# A minibinder against a fungal HPt domain-containing protein

The target is an HPt domain-containing protein from fungi.

Target sequence: MTTFDQLLDMDDEDDHGFSFSIVSNYFEQAEATFKEMDTALNKGDLSELSRLGHFLKGSSAAIGLSKVKKTCERIQNIGNRQDGEERLTEAEALKRIESLLEQVKEEYAEAEAHLKSIYEEAR

Starting binder sequence: RRRRRRRRRRLVDEFREYFNQLISTFRKTFPKDDKKVDKIVDNFTKYLKRVFEDFLDDFEKTGDEESLKFFFNFLSQLFEKFLKYLKRL

Predicted complex (target, then binder):
Amino acid sequence: MTTFDQLLDMDDEDDHGFSFSIVSNYFEQAEATFKEMDTALNKGDLSELSRLGHFLKGSSAAIGLSKVKKTCERIQNIGNRQDGEERLTEAEALKRIESLLEQVKEEYAEAEAHLKSIYEEAR
Amino acid sequence: RRRRRRRRRRLVDEFREYFNQLISTFRKTFPKDDKKVDKIVDNFTKYLKRVFEDFLDDFEKTGDEESLKFFFNFLSQLFEKFLKYLKRL
């Protein structure tokens, strides 16, 4: 049983309003976070990218979005130069994060569509 | 490095104990005289336990203290939303 399945089970049998409010809030926060990451990337602000990656990693984990979580973790570690990323220059780190940001936006779009279809079917 | 792993494991055990006490206290706040509310509260605590263990496992593996800070902030927000949900029932 996945973390998302347990999120759905919190609700009453025919009313997923509570779990949907959590998931909807996550969508709003994730999209705002992607905009902040774009800004931080343009400024070359690795510390901010790491902070934002960490935030989205945690929120994605709470919803059960494993791919988004893992890509955010990579962004976090590269931005902080941790877990084998200590040797990267700032330019190399920014280039890697630029690619990962494109990847995570695609992973997010797929997850968003999937979760929305689940709530439409559960109605 | 061994000291950090031992300290990390002690913190994991302490956080698990603290969380279990928090859930126990929270559960006692809702007497079992309403079967619908009781079921909803039980399912809520099951979800919280699953998410907590995932964050704790991540902390044990990575040492990322910021993940635990995120969890407690998430927990606070989630309790607020849940109490509002219960009032609507």

Every structure and outcome described here is computed, and none has been measured.

## Helix 2 and the target's N-terminal region

Step 1 makes Y47R/Y85W in the starting design, which serves as the first reference, the best design so far. Binder Y47, in helix 2, lies against target Q6, L7 and M10 and hydrogen-bonds to the backbone of target A62. Binder Y85, in helix 3, touches target F18. The variant ranks worse and cannot be placed reliably on the target. Arginine may suit the largely nonpolar patch poorly, but the bulkier tryptophan could also be responsible.

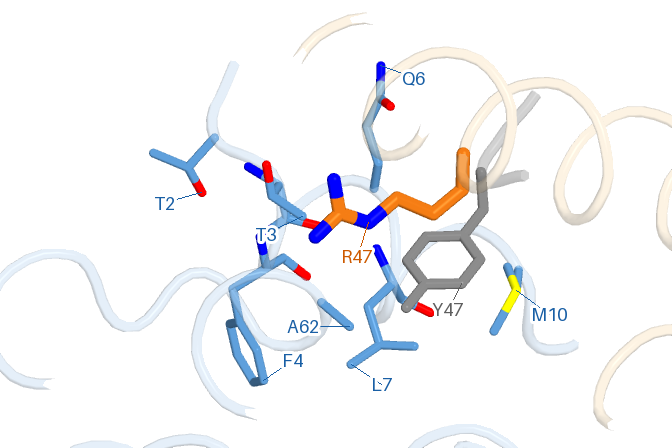
Y47R laid onto the reference pose near target Q6, L7, M10 and A62, with the old side chain gray, the new one orange and target residues blue. In every panel, a dashed line is a polar contact in that particular model; the description keeps to bonds found in a majority of the models.

Step 2, Y47E/E66A, replaces the same tyrosine along with a helix 3 glutamate that touches target H54 and hydrogen-bonds to it through its own backbone. The pair is predicted to be damaging, and again no dependable binding geometry emerges. A plausible cost is burying a carboxylate beside target L7 and M10.

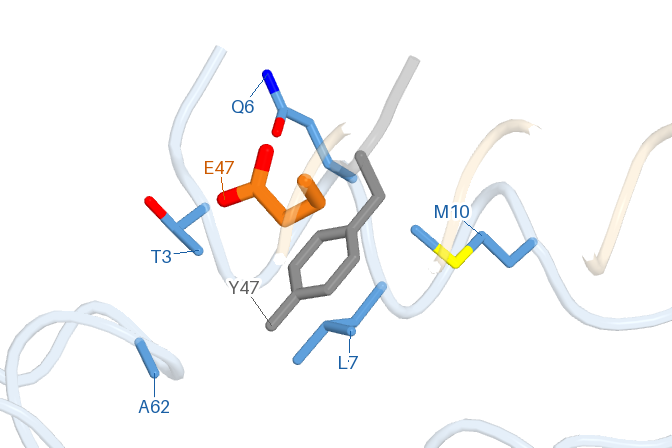
Y47E near target Q6, L7, M10 and A62.

Step 3, Y47F/F55I, removes the tyrosine's hydroxyl and replaces a helix 2 ring that rests on target G58 and A61. It ranks worse, with the binder's placement uncertain. Phenylalanine cannot make the hydrogen bond to target A62, which may matter, although none of these steps changes binder Y47 alone.

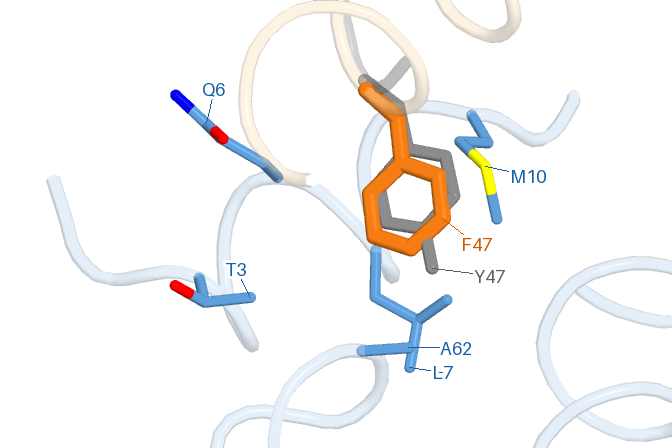
Y47F beside target L7, M10 and A62.

Step 4 is R4I/D54E. Binder R4, in helix 1, has no lasting contact with the target, while binder D54, in helix 2, hydrogen-bonds to target T3. The pair is predicted to be advantageous and joins the reference. The new glutamate keeps that bond, the isoleucine stays out of the interface, and binder D64 gains a hydrogen bond to target H54. These small differences do not clearly explain the gain.

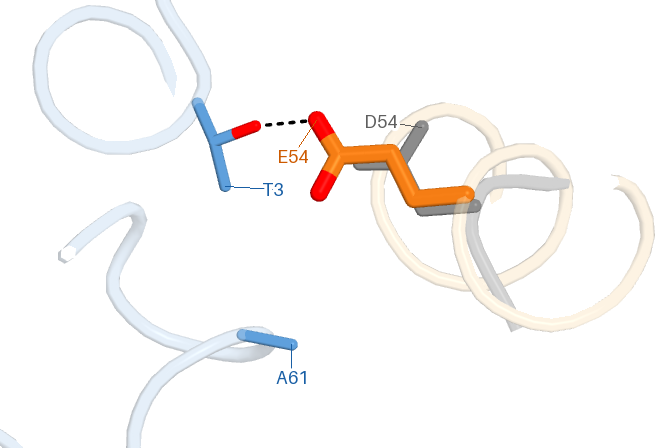
D54E with target T3 and A61.

## The central face and its rim

Step 5, F70D/F74I, replaces two rings in helix 3. Binder F70 covers target F55, G58 and S59, and binder F74 meets target A62. The edits are predicted to weaken binding. The aspartate hydrogen-bonds to target H54, and the isoleucine lies against target G58. Glycine and alanine leave a helix surface open to large side chains, so reduced coverage is a likely cost.

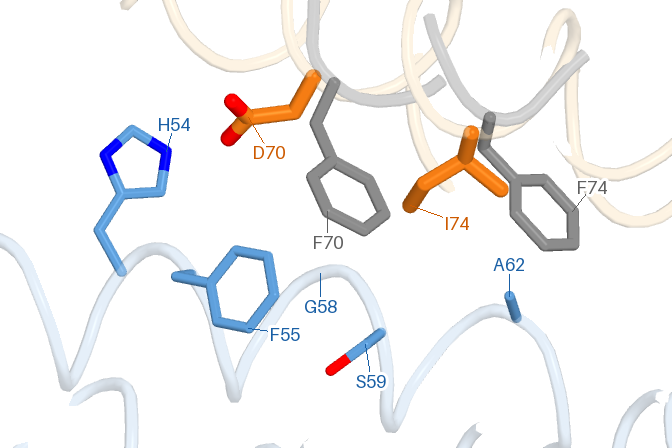
F70D/F74I opposite target H54, F55, G58, S59 and A62.

Step 6 makes K36R/F44I/R50K along helix 2. Binder K36 forms a salt bridge with target D12, and binder F44 sits on target M10 and F18. Binder R50 touches target T2, T3 and Q6, with hydrogen bonds to T3 and the backbone of M1. The variant ranks far worse and yields no trustworthy pose. Since the other two edits preserve charge, suspicion falls on the lost ring at position 44.

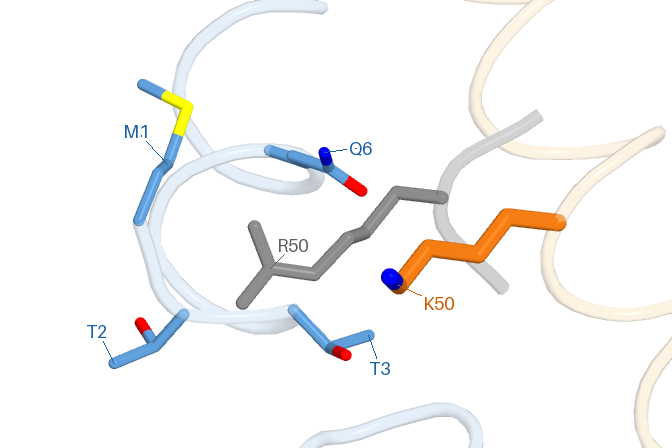
R50K near target M1, T2, T3 and Q6.

Step 7, R50K/D64M, repeats the lysine edit and replaces a loop aspartate that hydrogen-bonds to target H54 and pairs with target K57. The combination is predicted to be tolerated, ranking about level with the reference, which stays unchanged. The lysine touches target T3 and Q6 without the former hydrogen bonds, and the methionine leans on target H54. The lost polar contacts appear dispensable, making R50K an unlikely sole cause of the step 6 result.

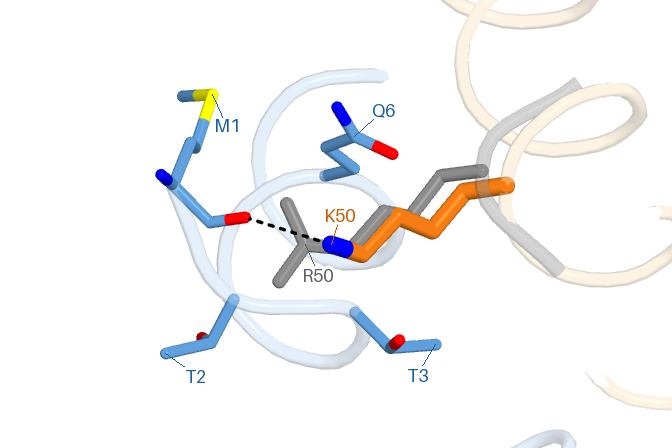
R50K alongside target M1, T2, T3 and Q6.

Step 8, R50L/F70Q, changes both the arginine at the target's N-terminus and the ring over target F55, G58 and S59. It ranks far better and becomes the reference. The leucine has no persistent target contact, while the glutamine hydrogen-bonds to target R51 and still touches target F55. The binder shifts, gaining a salt bridge from its E54 to target K69. Glutamine may suit a site bordered by both an arginine and a ring, but releasing the target's N-terminus could also favor the new pose.

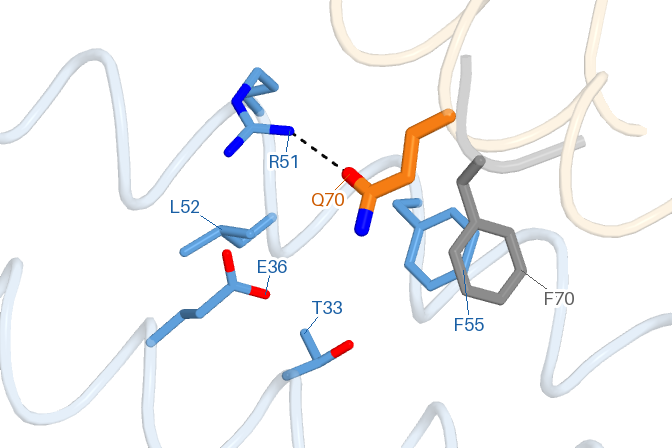
F70Q near target R51, L52 and F55, with the old binder laid onto the new pose.

## The flanks of the interface

Step 9 makes S67A/K81F in helix 3. Binder S67 touches target R51 and hydrogen-bonds to target H54, while binder K81 lies along target S21, I22 and N25. The pair is predicted to be strongly damaging. The alanine only grazes target H54, whereas the phenylalanine keeps the lysine's neighbors and adds target F18. The missing serine hydroxyl may be the cost, or a ring may fit the partly polar edge poorly.

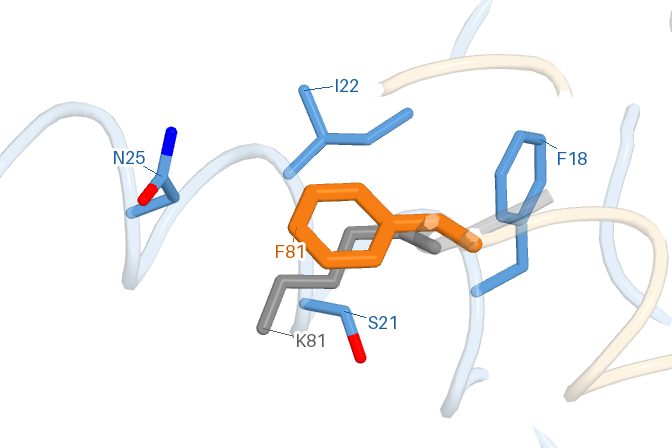
K81F with target F18, S21, I22 and N25.

Step 10, E54N/E66A/K81M, alters the glutamate paired with target K69, the glutamate against target R51, and the same lysine as in step 9. It ranks far worse. In a shifted pose, the asparagine just brushes target T3, the alanine has no regular partner, and the methionine touches target S21 and I22 but not N25. Losing the salt bridge is one likely cause. Both variants at position 81 also remove its charge, though neither isolates that effect.

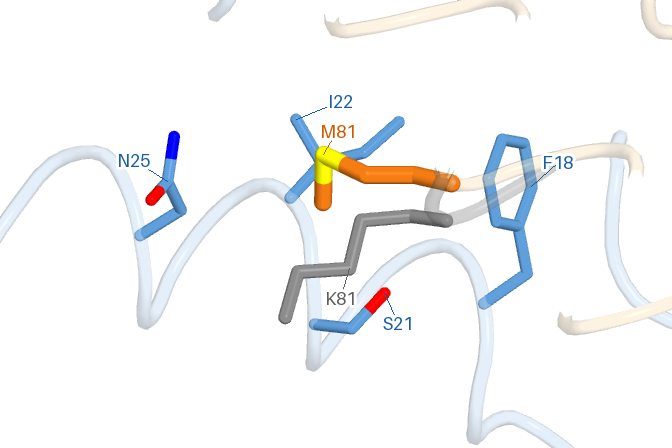
K81M near target F18, S21, I22 and N25.

Step 11 is D58A/D64K/F82M. Binder D58, in helix 2, pairs with target K57 but sits near the like charge of target E73. Binder D64 touches target R51, and binder F82, in helix 3, meets target F18. The edits are predicted to weaken binding greatly, leaving no reliable pose to inspect. A lost salt bridge, a lysine beside an arginine and a missing ring could each contribute.

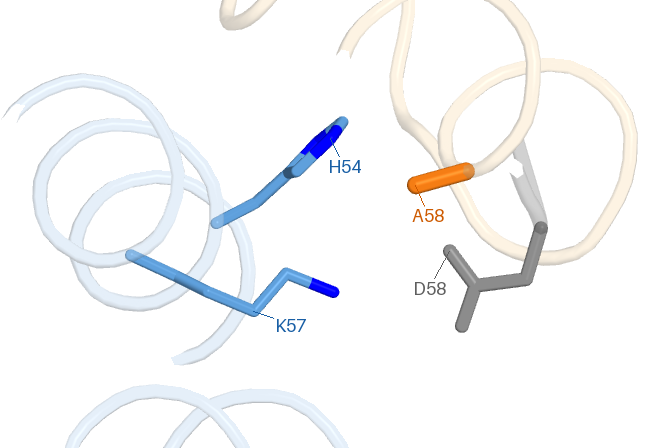
D58A beside target H54 and K57.

## The aromatic contacts and their neighbors

Step 12 makes F71D/N73G in helix 3. Binder F71 rests on target F55 and G58, while binder N73 has no consistent target contact. The variant ranks worse. The pose moves, the aspartate hydrogen-bonds to target H54, and the glycine remains out of contact. That bond probably does not repay the lost nonpolar packing, and glycine may also destabilize the helix.

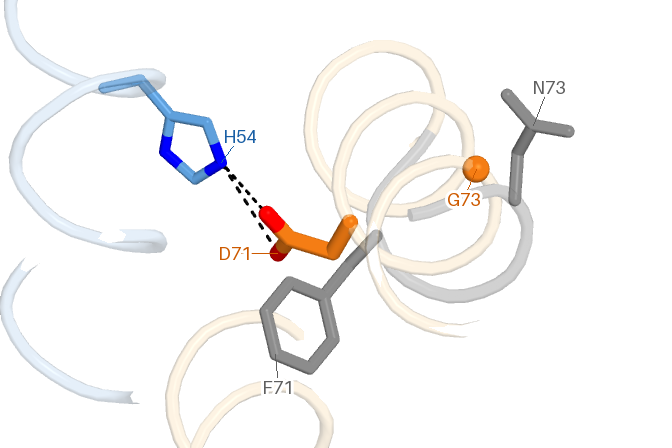
F71D/N73G with target H54, the old binder laid onto the new pose.

Step 13, F44I/L50N/D58E, changes the ring on target M10 and F18, a leucine without a steady partner, and the aspartate paired with target K57. It is predicted to be severely damaging, and the binding geometry is unresolved. Both variants containing F44I fare very poorly, which suggests that the ring matters, although the longer acid at position 58 may share the blame.

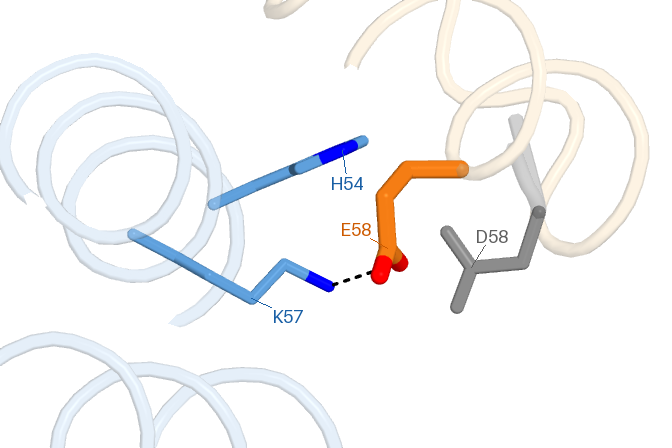
D58E near target H54 and K57.

Step 14 is D34S/Q70D/F74I. Binder D34 lies in a loop with no lasting target contact. Binder Q70 bonds to target R51 and touches target F55, and binder F74 now spans target Y26, F55, S59 and A62. The variant ranks far worse. As the binder shifts, the serine stays out of contact, the aspartate bonds to target H54, and the isoleucine scarcely reaches target G58 and A62. As in step 5, isoleucine seems unable to fill the ring's place.

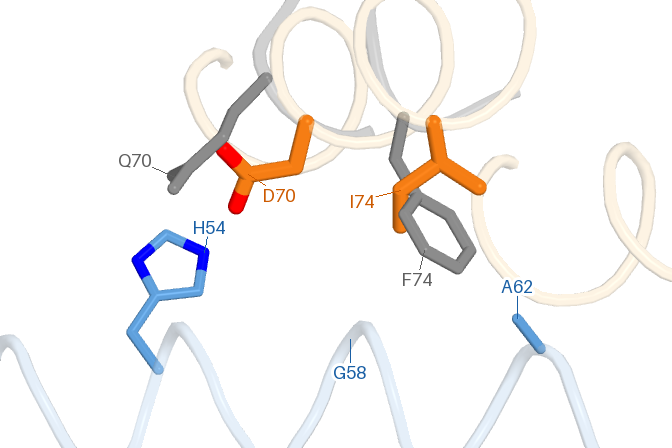
Q70D/F74I near target H54, G58 and A62, with the old binder laid onto the new pose.

Step 15, L50N/Q70D, replaces the unengaged leucine and again exchanges the glutamine at target R51 and F55. The pair is predicted to be tolerated, ranking about the same, and is not carried forward. The asparagine makes no regular contact, while the aspartate forms a salt bridge with target R51 and keeps touching target F55. Position 70 therefore appears to accept an acid when binder F74 is present.

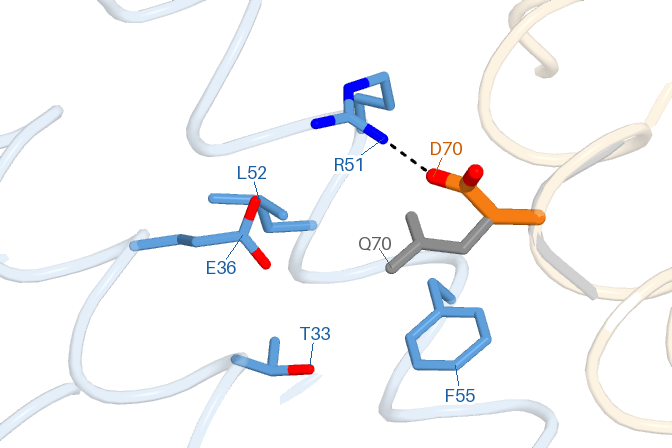
Q70D among target E36, R51, L52 and F55.

Step 16, I40V/F82L, shortens a helix 2 residue that grazes target M10 and replaces the ring against target F18. The variant ranks far worse. The valine still grazes M10 and the leucine still meets F18, so the local contacts do not explain the loss. Elsewhere, hydrogen bonds from binder F55 and T62 to target H54 and Q76 disappear, while binder D58 gains one to target H54. The smaller side chains may change how the helices settle.

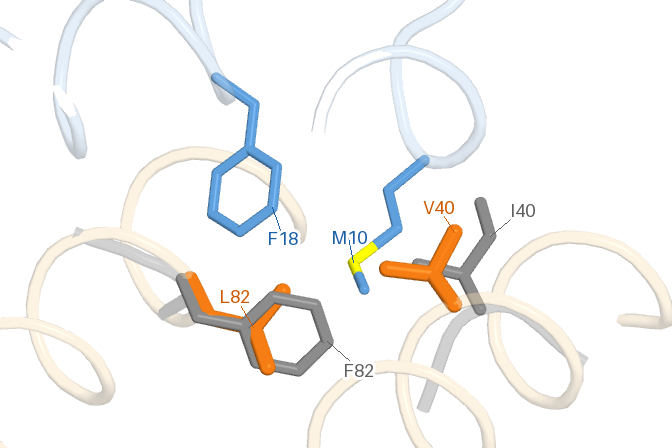
I40V/F82L with target M10 and F18.

## The acidic edge and the center of helix 3

Step 17 makes N43K/L50N/S76K. Binder N43, in helix 2, touches target M10, while binder L50 and S76, the latter in helix 3, have no steady target partners. The edits are predicted to strengthen binding, and all three enter the reference. Binder K43 keeps the contact with target M10 and adds a salt bridge to target D9, while the other two positions remain unengaged. Lysine's hydrocarbon stem and charged tip suit these neighbors, making N43K the likeliest contributor, though it is not tested alone.

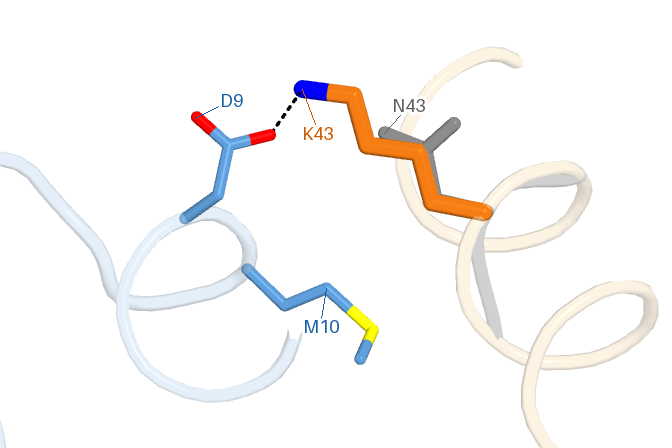
N43K beside target D9 and M10.

Step 18 applies Q70D/F74I to this reference, in which the glutamine contacts target R51 and F55 and the ring covers target F55, S59 and A62. The pair is predicted to weaken binding greatly. The aspartate turns to target H54, the isoleucine sits on target G58, and binder F71 loses its contact with target F55. Since Q70D is tolerated in the similar background of step 15, F74I is the probable cause.

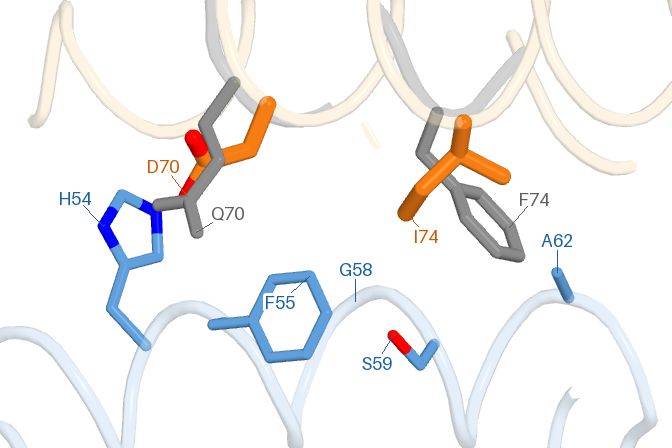
Q70D/F74I near target H54, F55, G58, S59 and A62, with the old binder laid onto the new pose.

## The interface as a whole

The best design is that of step 17, which carries R4I/N43K/R50N/D54E/F70Q/S76K relative to the start. It ranks far better than the starting design, and its interface is predicted with confidence.

Final binder sequence: RRRIRRRRRRLVDEFREYFNQLISTFRKTFPKDDKKVDKIVDKFTKYLKNVFEEFLDDFEKTGDEESLKQFFNFLKQLFEKFLKYLKRL

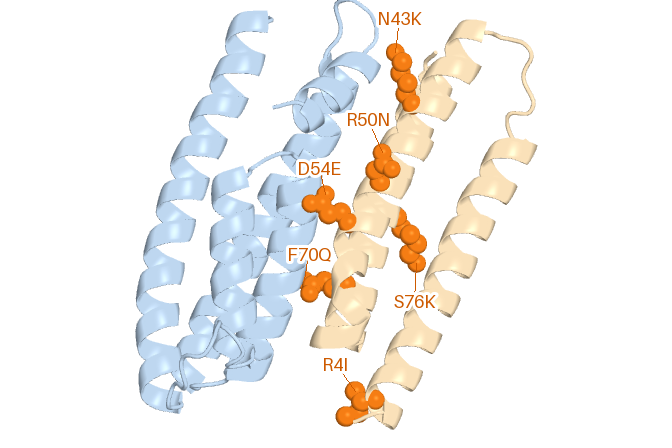
The final complex, with the target pale blue, the binder pale orange and side chains that differ from the start as orange spheres.

The predictions favor a binder whose helices 2 and 3 present an aromatic face. Binder F44, Y47, F82 and Y85 cover the target patch formed by L7, M10 and F18, with both tyrosines also hydrogen-bonding to the target's backbone. Binder F71 and F74 cover target F55 and the small residues G58, S59 and A62. The case for a ring is strongest at position 74, and elsewhere it rests on combined edits that are harder to separate.

Around that face, the predictions favor complementary polar side chains: lysines at binder positions 36 and 43 for target D12 and D9, and acids at binder positions 54 and 58 for target K69 and K57. The binder also does well with serine at 67 for target H54, glutamine or aspartate at 70 for target R51, and lysine at 81 along target I22 and N25. Binder position 50 needs no target contact and accepts leucine or asparagine.

The changes to avoid are shrinking or charging the retained rings, stripping the polar groups from binder positions 54, 58, 67 and 81, and assuming that a conservative hydrophobic replacement is harmless because it touches the same target residues.